# Mutating an antibody Fv against 4a-hydroxytetrahydrobiopterin dehydratase

The target is 4a-hydroxytetrahydrobiopterin dehydratase from Cytophagia, possibly one domain of it.

Target sequence: MMWETKENKLYKKFKFADFTQAIKFINQIAELANLVNHHPSILNNYNVVEIWLCTHDDNNQITAKDHELANMINEIK

Starting binder: VH: QVQLQESGPGLVKPSETLSLTCAVSGYSIDRRSYVGWIRQPPGKGLEWIGSIYGIRRTNYNPSLKSRVTISVDTSKNQFSLKLSSVTAADTAVYYCAGRKLTIYYKDNWGQGTLVTVSS VL: QSVLTQPPSVSAAPGQKVTISCSGSSSNTGFPVISWYQQLPGTAPKKLIYDNKKRPSGIPDRFSGSKSGTSATLGITGLQTGDEADYYCGTWDGRNRLVFGGGTKLEIK

The predicted pose of the binder on its target:
Amino acid sequence: MMWETKENKLYKKFKFADFTQAIKFINQIAELANLVNHHPSILNNYNVVEIWLCTHDDNNQITAKDHELANMINEIK
Amino acid sequence: QVQLQESGPGLVKPSETLSLTCAVSGYSIDRRSYVGWIRQPPGKGLEWIGSIYGIRRTNYNPSLKSRVTISVDTSKNQFSLKLSSVTAADTAVYYCAGRKLTIYYKDNWGQGTLVTVSS
Amino acid sequence: QSVLTQPPSVSAAPGQKVTISCSGSSSNTGFPVISWYQQLPGTAPKKLIYDNKKRPSGIPDRFSGSKSGTSATLGITGLQTGDEADYYCGTWDGRNRLVFGGGTKLEIK
Repeated sequence: MMWETKENKLYKKFKFADFTQAIKFINQIAELANLVNHHPSILNNYNVVEIWLCTHDDNNQITAKDHELANMINEIK
Repeated sequence: QVQLQESGPGLVKPSETLSLTCAVSGYSIDRRSYVGWIRQPPGKGLEWIGSIYGIRRTNYNPSLKSRVTISVDTSKNQFSLKLSSVTAADTAVYYCAGRKLTIYYKDNWGQGTLVTVSS
Repeated sequence: QSVLTQPPSVSAAPGQKVTISCSGSSSNTGFPVISWYQQLPGTAPKKLIYDNKKRPSGIPDRFSGSKSGTSATLGITGLQTGDEADYYCGTWDGRNRLVFGGGTKLEIK
């Protein structure tokens, strides 16, 4: 499943076997986000994680920062 | 002030391994460094070979992936390229390039080094 | 297989204006964020434009970038003989790969 543009943000939904795997995924995202100093919006409901990316410094536009982090998140697992 | 400089043999025999090193000055290679290699056959366009970030996280061009290794030596502030089993098609100018992950708009390129694959 | 398509060459006279196009072959995000590079003869590429339209420090405003639909455009006004170079668009594709266009040779005639 690919990232999509939703309300001027990159968006992707991830589904896992259980809550433990969803939280593990979120912690891996946190490590990457801190590495690039660029942080997503994250919504977690049980085994589902939804991610939104945009760049607030650039009038909430999608920039190369957003694409870079999205690509790094895709490499998890 | 930041400088990247390629070094290595300018002539490599077919079937051997092309080996290049990029020396970095003006900053230390660390977990927030994004560095990589790009090549350009004479008279042709740019081709990305691969990149490494977070010291060990590699990403390679799929057309080259089976033959490419990129690594970092933090103690020497250098990173390297090895391309195995070369042919004449691997003759190109090889550039190293780099930036910090947090400064994505400010990349630095080396001057390039020509590597010729010939018997 | 992500491909960025550019015309092989463009030409214009000194003082004139030129545009160079870059078309993407795939993206579900409406076309990826584009950078533009200038490669003067015998030198390494130099970034002219990032994030579709932003200029790094030191790049004069006669270089401009725009993105519309499935394509991006580099504009150069007030052409000088020193602008004769190869120009490349570049982007990260959806698989964390750096993809360059084939390049456009600008001839000043």

The site is largely helical, around Leu32 to Val36 and Ala64 to Glu75, bordered by loops and strands. Binder residues are marked VH or VL and numbered sequentially along each chain; unmarked residues belong to the target. All structures and outcomes here come from computation, not measurement.

Each mutant is built on, and compared with, the running best, initially the starting binder.

## VH p.Asn59Gly/VH p.Tyr104Ile/VL p.Asp93Asn

Problem: VH Tyr104, in CDR-H3, rests against Ala64 and Lys65. VH Asn59 grazes Glu75, and VL Asp93 grazes Asn71. Are these mutations neutral for predicted binding?

Solution: Yes, so the running best stays. VH Ile104 and VL Asn93 keep those contacts, while VH Gly59 has no lasting partner. Isoleucine may supply enough hydrophobic bulk to replace the ring.

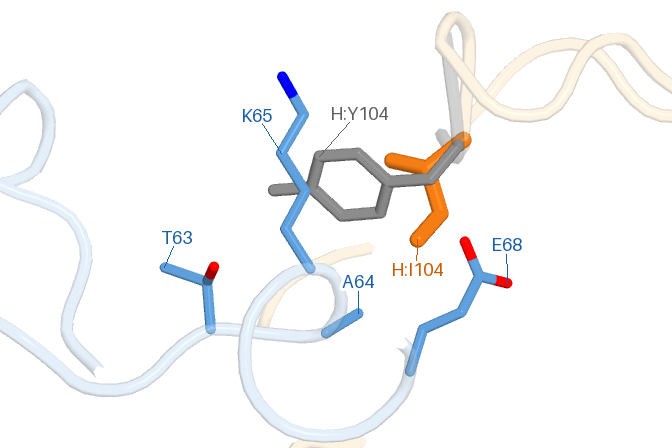
VH p.Tyr104Ile near Ala64 and Lys65, with old side chains gray, new ones orange and target residues blue. Only one of the repeated predictions is pictured each time, with dashes for its possible hydrogen bonds; only those that persist from model to model count as bonds in the text.

## VL p.Asn96Thr

Problem: VL Asn96, in CDR-L3, touches Asn71 and hydrogen-bonds to Glu75. How does the mutant's predicted binding compare?

Solution: It is comparable, and the mutation is not kept. Threonine retains only Asn71, while VL Lys54 adds packing with Asp58. The Glu75 bond appears dispensable.

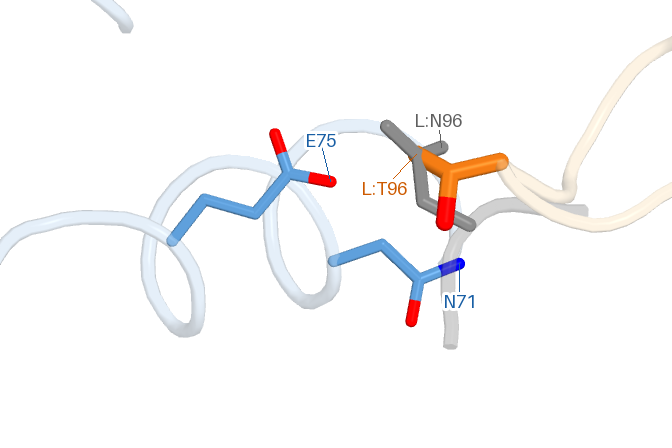
VL p.Asn96Thr with Asn71 and Glu75.

## VH p.Arg99Tyr/VH p.Tyr104Glu/VL p.Gly94Ala

Problem: In CDR-H3, VH Arg99 forms a salt bridge with Glu68, and VH Tyr104 meets Ala64 and Lys65. VL Gly94 has no lasting partner. Predict the consequence for target engagement.

Solution: Probably much weaker engagement, with no reliable placement. Losing the bridge or charging a packing position could each be responsible.

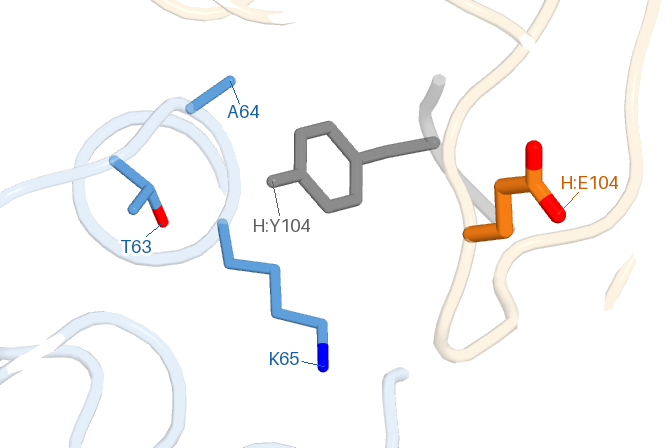
VH p.Tyr104Glu, overlaid on the earlier pose, near Ala64 and Lys65.

## VH p.Tyr104Lys

Problem: Would replacing only the ring against Ala64 and Lys65 with lysine be expected to help or hurt?

Solution: Hurt, badly, leaving the binding arrangement uncertain. A flexible, positive side chain probably suits neither the small alanine surface nor the like-charged Lys65.

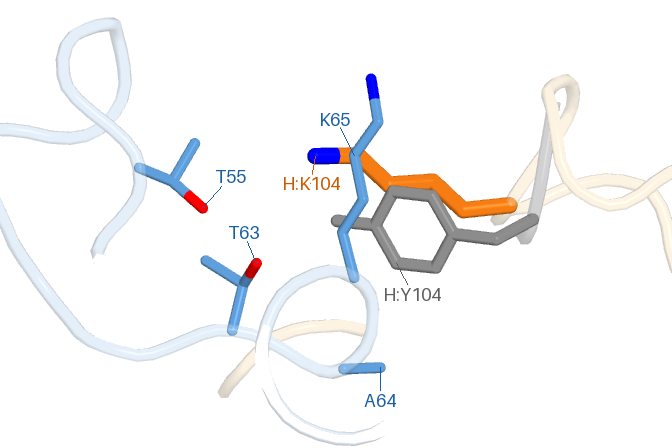
VH p.Tyr104Lys near Thr63, Ala64 and Lys65.

## VH p.Tyr104Phe

Problem: The same ring over Ala64 and Lys65 loses its hydroxyl. Is the binder predicted to attach better?

Solution: No, about as before, so tyrosine stays. Phenylalanine contacts Ala64 and Glu68, and VH Arg32 loses its backbone bond to Asn34. The hydroxyl seems unnecessary.

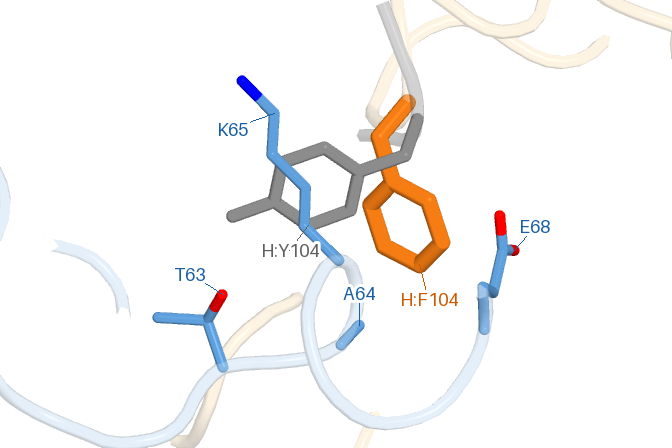
VH p.Tyr104Phe with Ala64, Lys65 and Glu68.

## VH p.Arg99Pro

Problem: VH Arg99 pairs with Glu68. Is proline a neutral change for predicted binding?

Solution: No, it is strongly detrimental, and no dependable complex emerges. Like tyrosine earlier, proline cannot form the salt bridge; it may also distort CDR-H3.

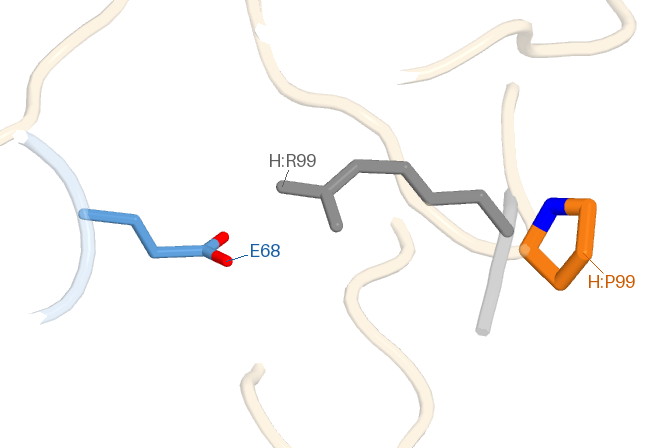
VH p.Arg99Pro, overlaid on the earlier pose, with Glu68.

## VH p.Arg31His/VH p.Tyr53Phe/VH p.Tyr104Gly

Problem: VH Arg31 bridges to Glu31 and touches Leu35. VH Tyr53 contacts Met72 and hydrogen-bonds to Glu75. VH Tyr104 covers Ala64 and Lys65. How does predicted binding compare?

Solution: It is far worse, with no trustworthy placement. Removing the VH Tyr104 side chain is a plausible cause, but the mutations cannot be separated.

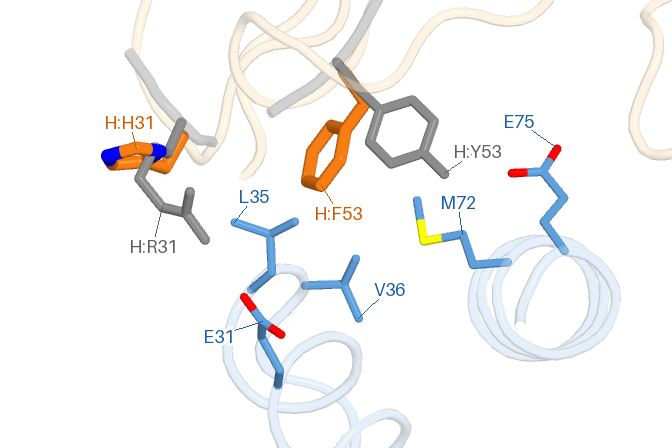
VH p.Arg31His/VH p.Tyr53Phe, overlaid on the earlier pose, with Glu31, Leu35, Met72 and Glu75.

## VH p.Tyr104Asn

Problem: Asparagine replaces the ring beside Ala64 and Lys65. Predict the consequence for engagement.

Solution: Probably weaker engagement, and the pose is uncertain. A short polar amide likely lacks the nonpolar surface that tyrosine, phenylalanine and isoleucine offer.

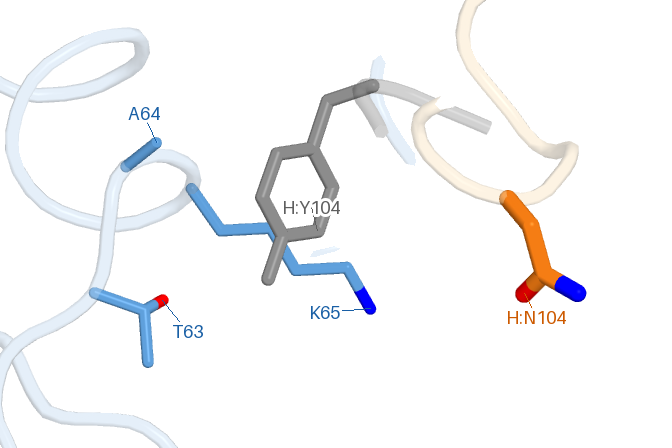
VH p.Tyr104Asn, overlaid on the earlier pose, near Ala64 and Lys65.

## VH p.Arg32Lys

Problem: VH Arg32, in CDR-H1, hydrogen-bonds to the Asn34 backbone. Would lysine be expected to help or hurt?

Solution: Help; this becomes the running best. Lysine only brushes Leu35, and VH Arg31 loses its salt bridge, but VL Trp92 gains His67 and VL Arg95 gains Met2. The benefit may come from the Fv settling differently.

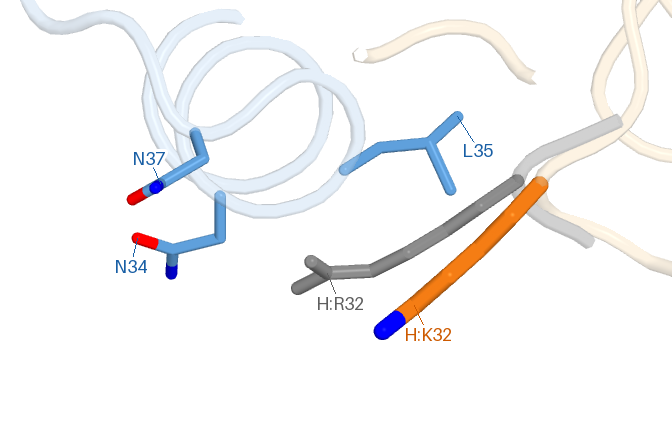
VH p.Arg32Lys with Asn34, Leu35 and Asn37.

## VL p.Val33Asn

Problem: VL Val33, in CDR-L1, nestles among Ile62, Thr63, Ala64 and His67. Is the mutant predicted to attach better?

Solution: No, less well. Asparagine hydrogen-bonds to the Ile62 backbone, and CDR-L1 gains contacts from Trp3 to Thr5, while others disappear elsewhere. These gains apparently cannot repay the lost nonpolar packing.

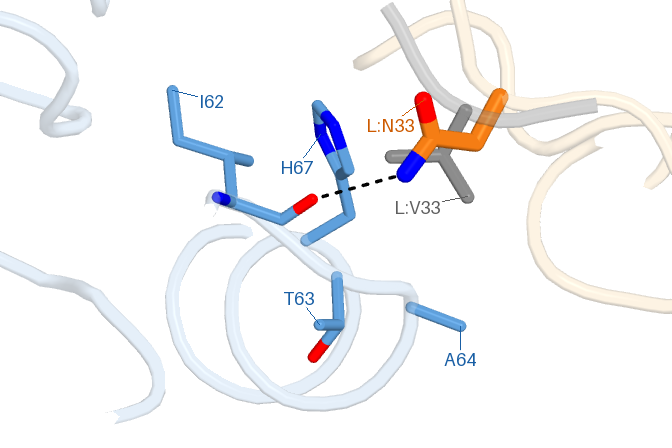
VL p.Val33Asn with Ile62, Thr63, Ala64 and His67.

## VL p.Asp51Tyr

Problem: VL Asp51, in CDR-L2, touches Thr63 and hydrogen-bonds to the Ala64 backbone, but lies near the like-charged Asp58. Is tyrosine neutral for predicted binding?

Solution: No, it is strongly detrimental, with no credible pose. Any relief from repulsion is probably outweighed by crowding or loss of the backbone bond.

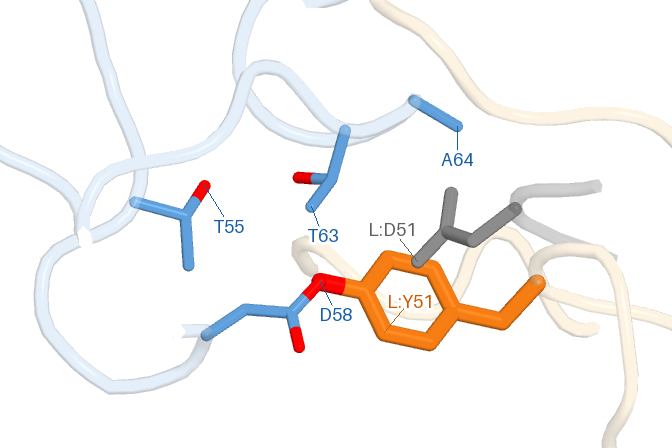
VL p.Asp51Tyr, overlaid on the earlier pose, with Asp58, Thr63 and Ala64.

## VL p.Thr29Asn

Problem: In the running best, VL Thr29 of CDR-L1 leans on Met2. How does predicted binding compare with asparagine there?

Solution: It is comparable, so threonine stays. Asparagine, similarly small and polar, makes the same contact.

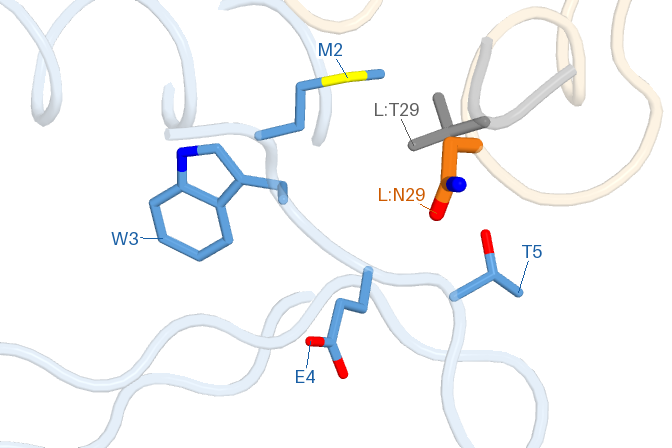
VL p.Thr29Asn beside Met2, Trp3, Glu4 and Thr5.

## VL p.Thr29Arg

Problem: The same threonine beside Met2 becomes arginine. Predict the consequence for engagement.

Solution: Probably stronger engagement, and the mutation is carried forward. Arginine lies against Trp3, Leu10 and His67 and hydrogen-bonds to His67 and Asn71. Its backbone bonds to Thr5, as does that of VL Asn28. Its length seems to let it span strand and helix.

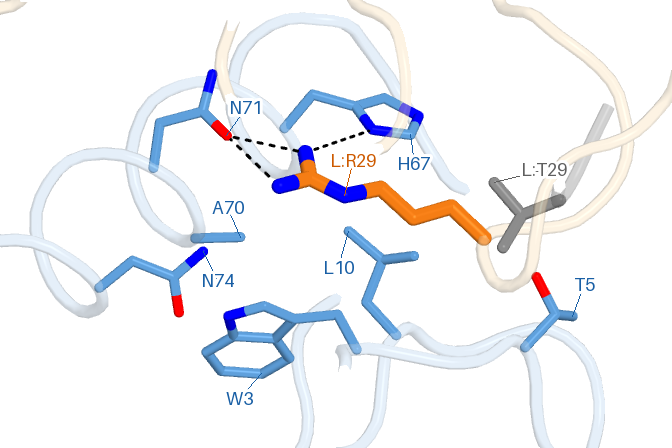
VL p.Thr29Arg, with the old binder overlaid on the new pose, among Trp3, Leu10, His67 and Asn71.

## VH p.Tyr53Glu

Problem: VH Tyr53, in CDR-H2, rests on Met72. Would glutamate be expected to help or hurt?

Solution: Hurt, severely, leaving no convincing placement. A carboxylate probably covers methionine poorly and may be repelled by nearby Glu68.

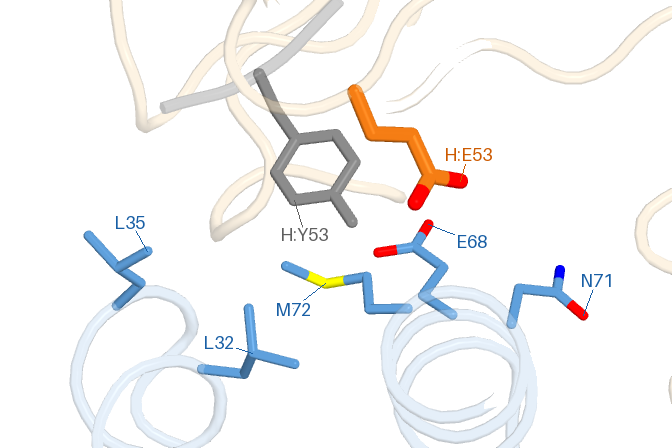
VH p.Tyr53Glu with Leu35, Glu68 and Met72.

## VL p.Gly94Asp

Problem: VL Gly94, in CDR-L3, makes no persistent target contact. Is the mutant predicted to attach better?

Solution: Yes, and it becomes the running best. Aspartate only skims Asn71, but the VL Asp93 backbone now bonds to Asn71, and VH Tyr53 to Glu75. Contacts with Leu32, Ile62 and His67 are lost elsewhere. Replacing flexible glycine may steady the loop.

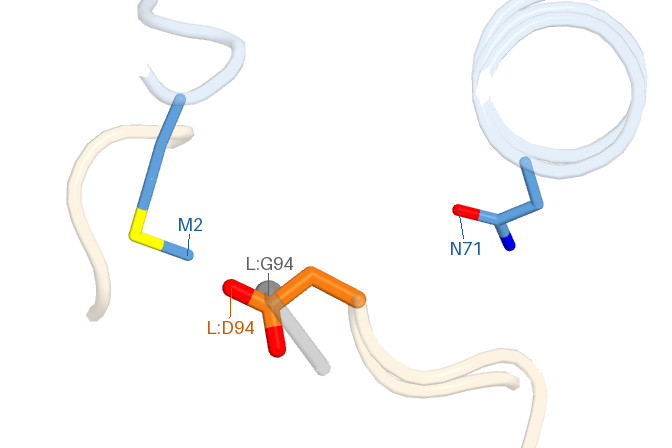
VL p.Gly94Asp with Met2 and Asn71.

## VH p.Tyr104Met/VL p.Arg29Tyr/VL p.Asp94Asn

Problem: VH Tyr104 covers Ala64 and Lys65, VL Arg29 reaches Trp3, Thr5, Leu10, His67 and Asn71, and VL Asp94 skims Asn71. Are these mutations neutral for predicted binding?

Solution: No, they are strongly detrimental, and the pose is unresolved. Losing the arginine's network is plausible as a cause, though no mutation is isolated.

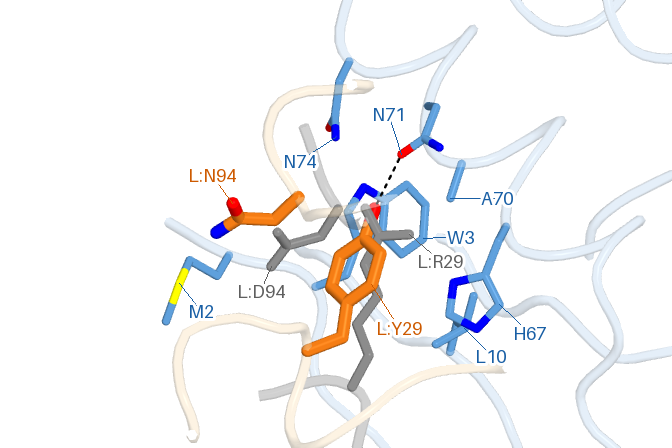
VL p.Arg29Tyr/VL p.Asp94Asn with Trp3, Leu10, His67 and Asn71.

## VH p.Arg31Glu/VL p.Trp92Gln/VL p.Arg95Lys

Problem: VH Arg31 touches Leu35, while VL Trp92 and VL Arg95 now lack lasting partners. How does predicted binding compare?

Solution: It is better, and all three are kept. VH Glu31 retains Leu35, VL Gln92 hydrogen-bonds to Glu68, and VL Lys95 brushes Asn71 and Glu75. VL Asn96 gains a bond to the Glu68 backbone, and VH Tyr53 trades its Glu75 bond for Leu35 packing. Fuller bonding around Glu68 may explain the gain, but credit cannot be divided.

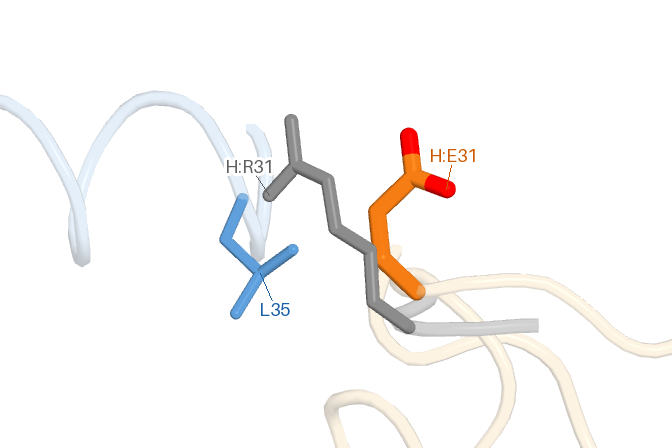
VH p.Arg31Glu beside Leu35.

## The final design

The overall best carries VH p.Arg31Glu/VH p.Arg32Lys/VL p.Thr29Arg/VL p.Trp92Gln/VL p.Gly94Asp/VL p.Arg95Lys. Its interface is confidently modelled, and its predicted binding is far better than at the start.

Final binder: VH: QVQLQESGPGLVKPSETLSLTCAVSGYSIDEKSYVGWIRQPPGKGLEWIGSIYGIRRTNYNPSLKSRVTISVDTSKNQFSLKLSSVTAADTAVYYCAGRKLTIYYKDNWGQGTLVTVSS VL: QSVLTQPPSVSAAPGQKVTISCSGSSSNRGFPVISWYQQLPGTAPKKLIYDNKKRPSGIPDRFSGSKSGTSATLGITGLQTGDEADYYCGTQDDKNRLVFGGGTKLEIK

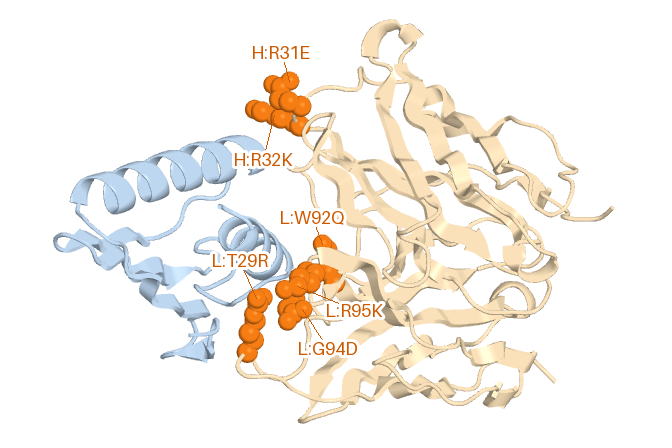
The final complex, with the target pale blue, the binder pale orange and changed side chains as orange spheres.

## What this target wants

The predictions favor nonpolar packing around a polar center. Ala64 and Lys65 suit an aromatic ring, or perhaps isoleucine, at VH 104. Ala64 and His67 suit valine at VL 33, and Met72 suits tyrosine at VH 53. VH Leu101 and VH Thr102 cover Leu35 and Val36 between them, though neither is varied.

At the center, the predictions favor VH Arg99 paired with Glu68, with polar CDR-L3 residues bonding to Glu68 and Asn71. They also favor a long arginine at VL 29, aspartate at VL 94, lysine at VH 32, and the small VL Asp51 against the Ala64 backbone.

They disfavor lysine or asparagine at VH 104, asparagine at VL 33, glutamate at VH 53, a bulky ring at VL 51, and giving up VH Arg99.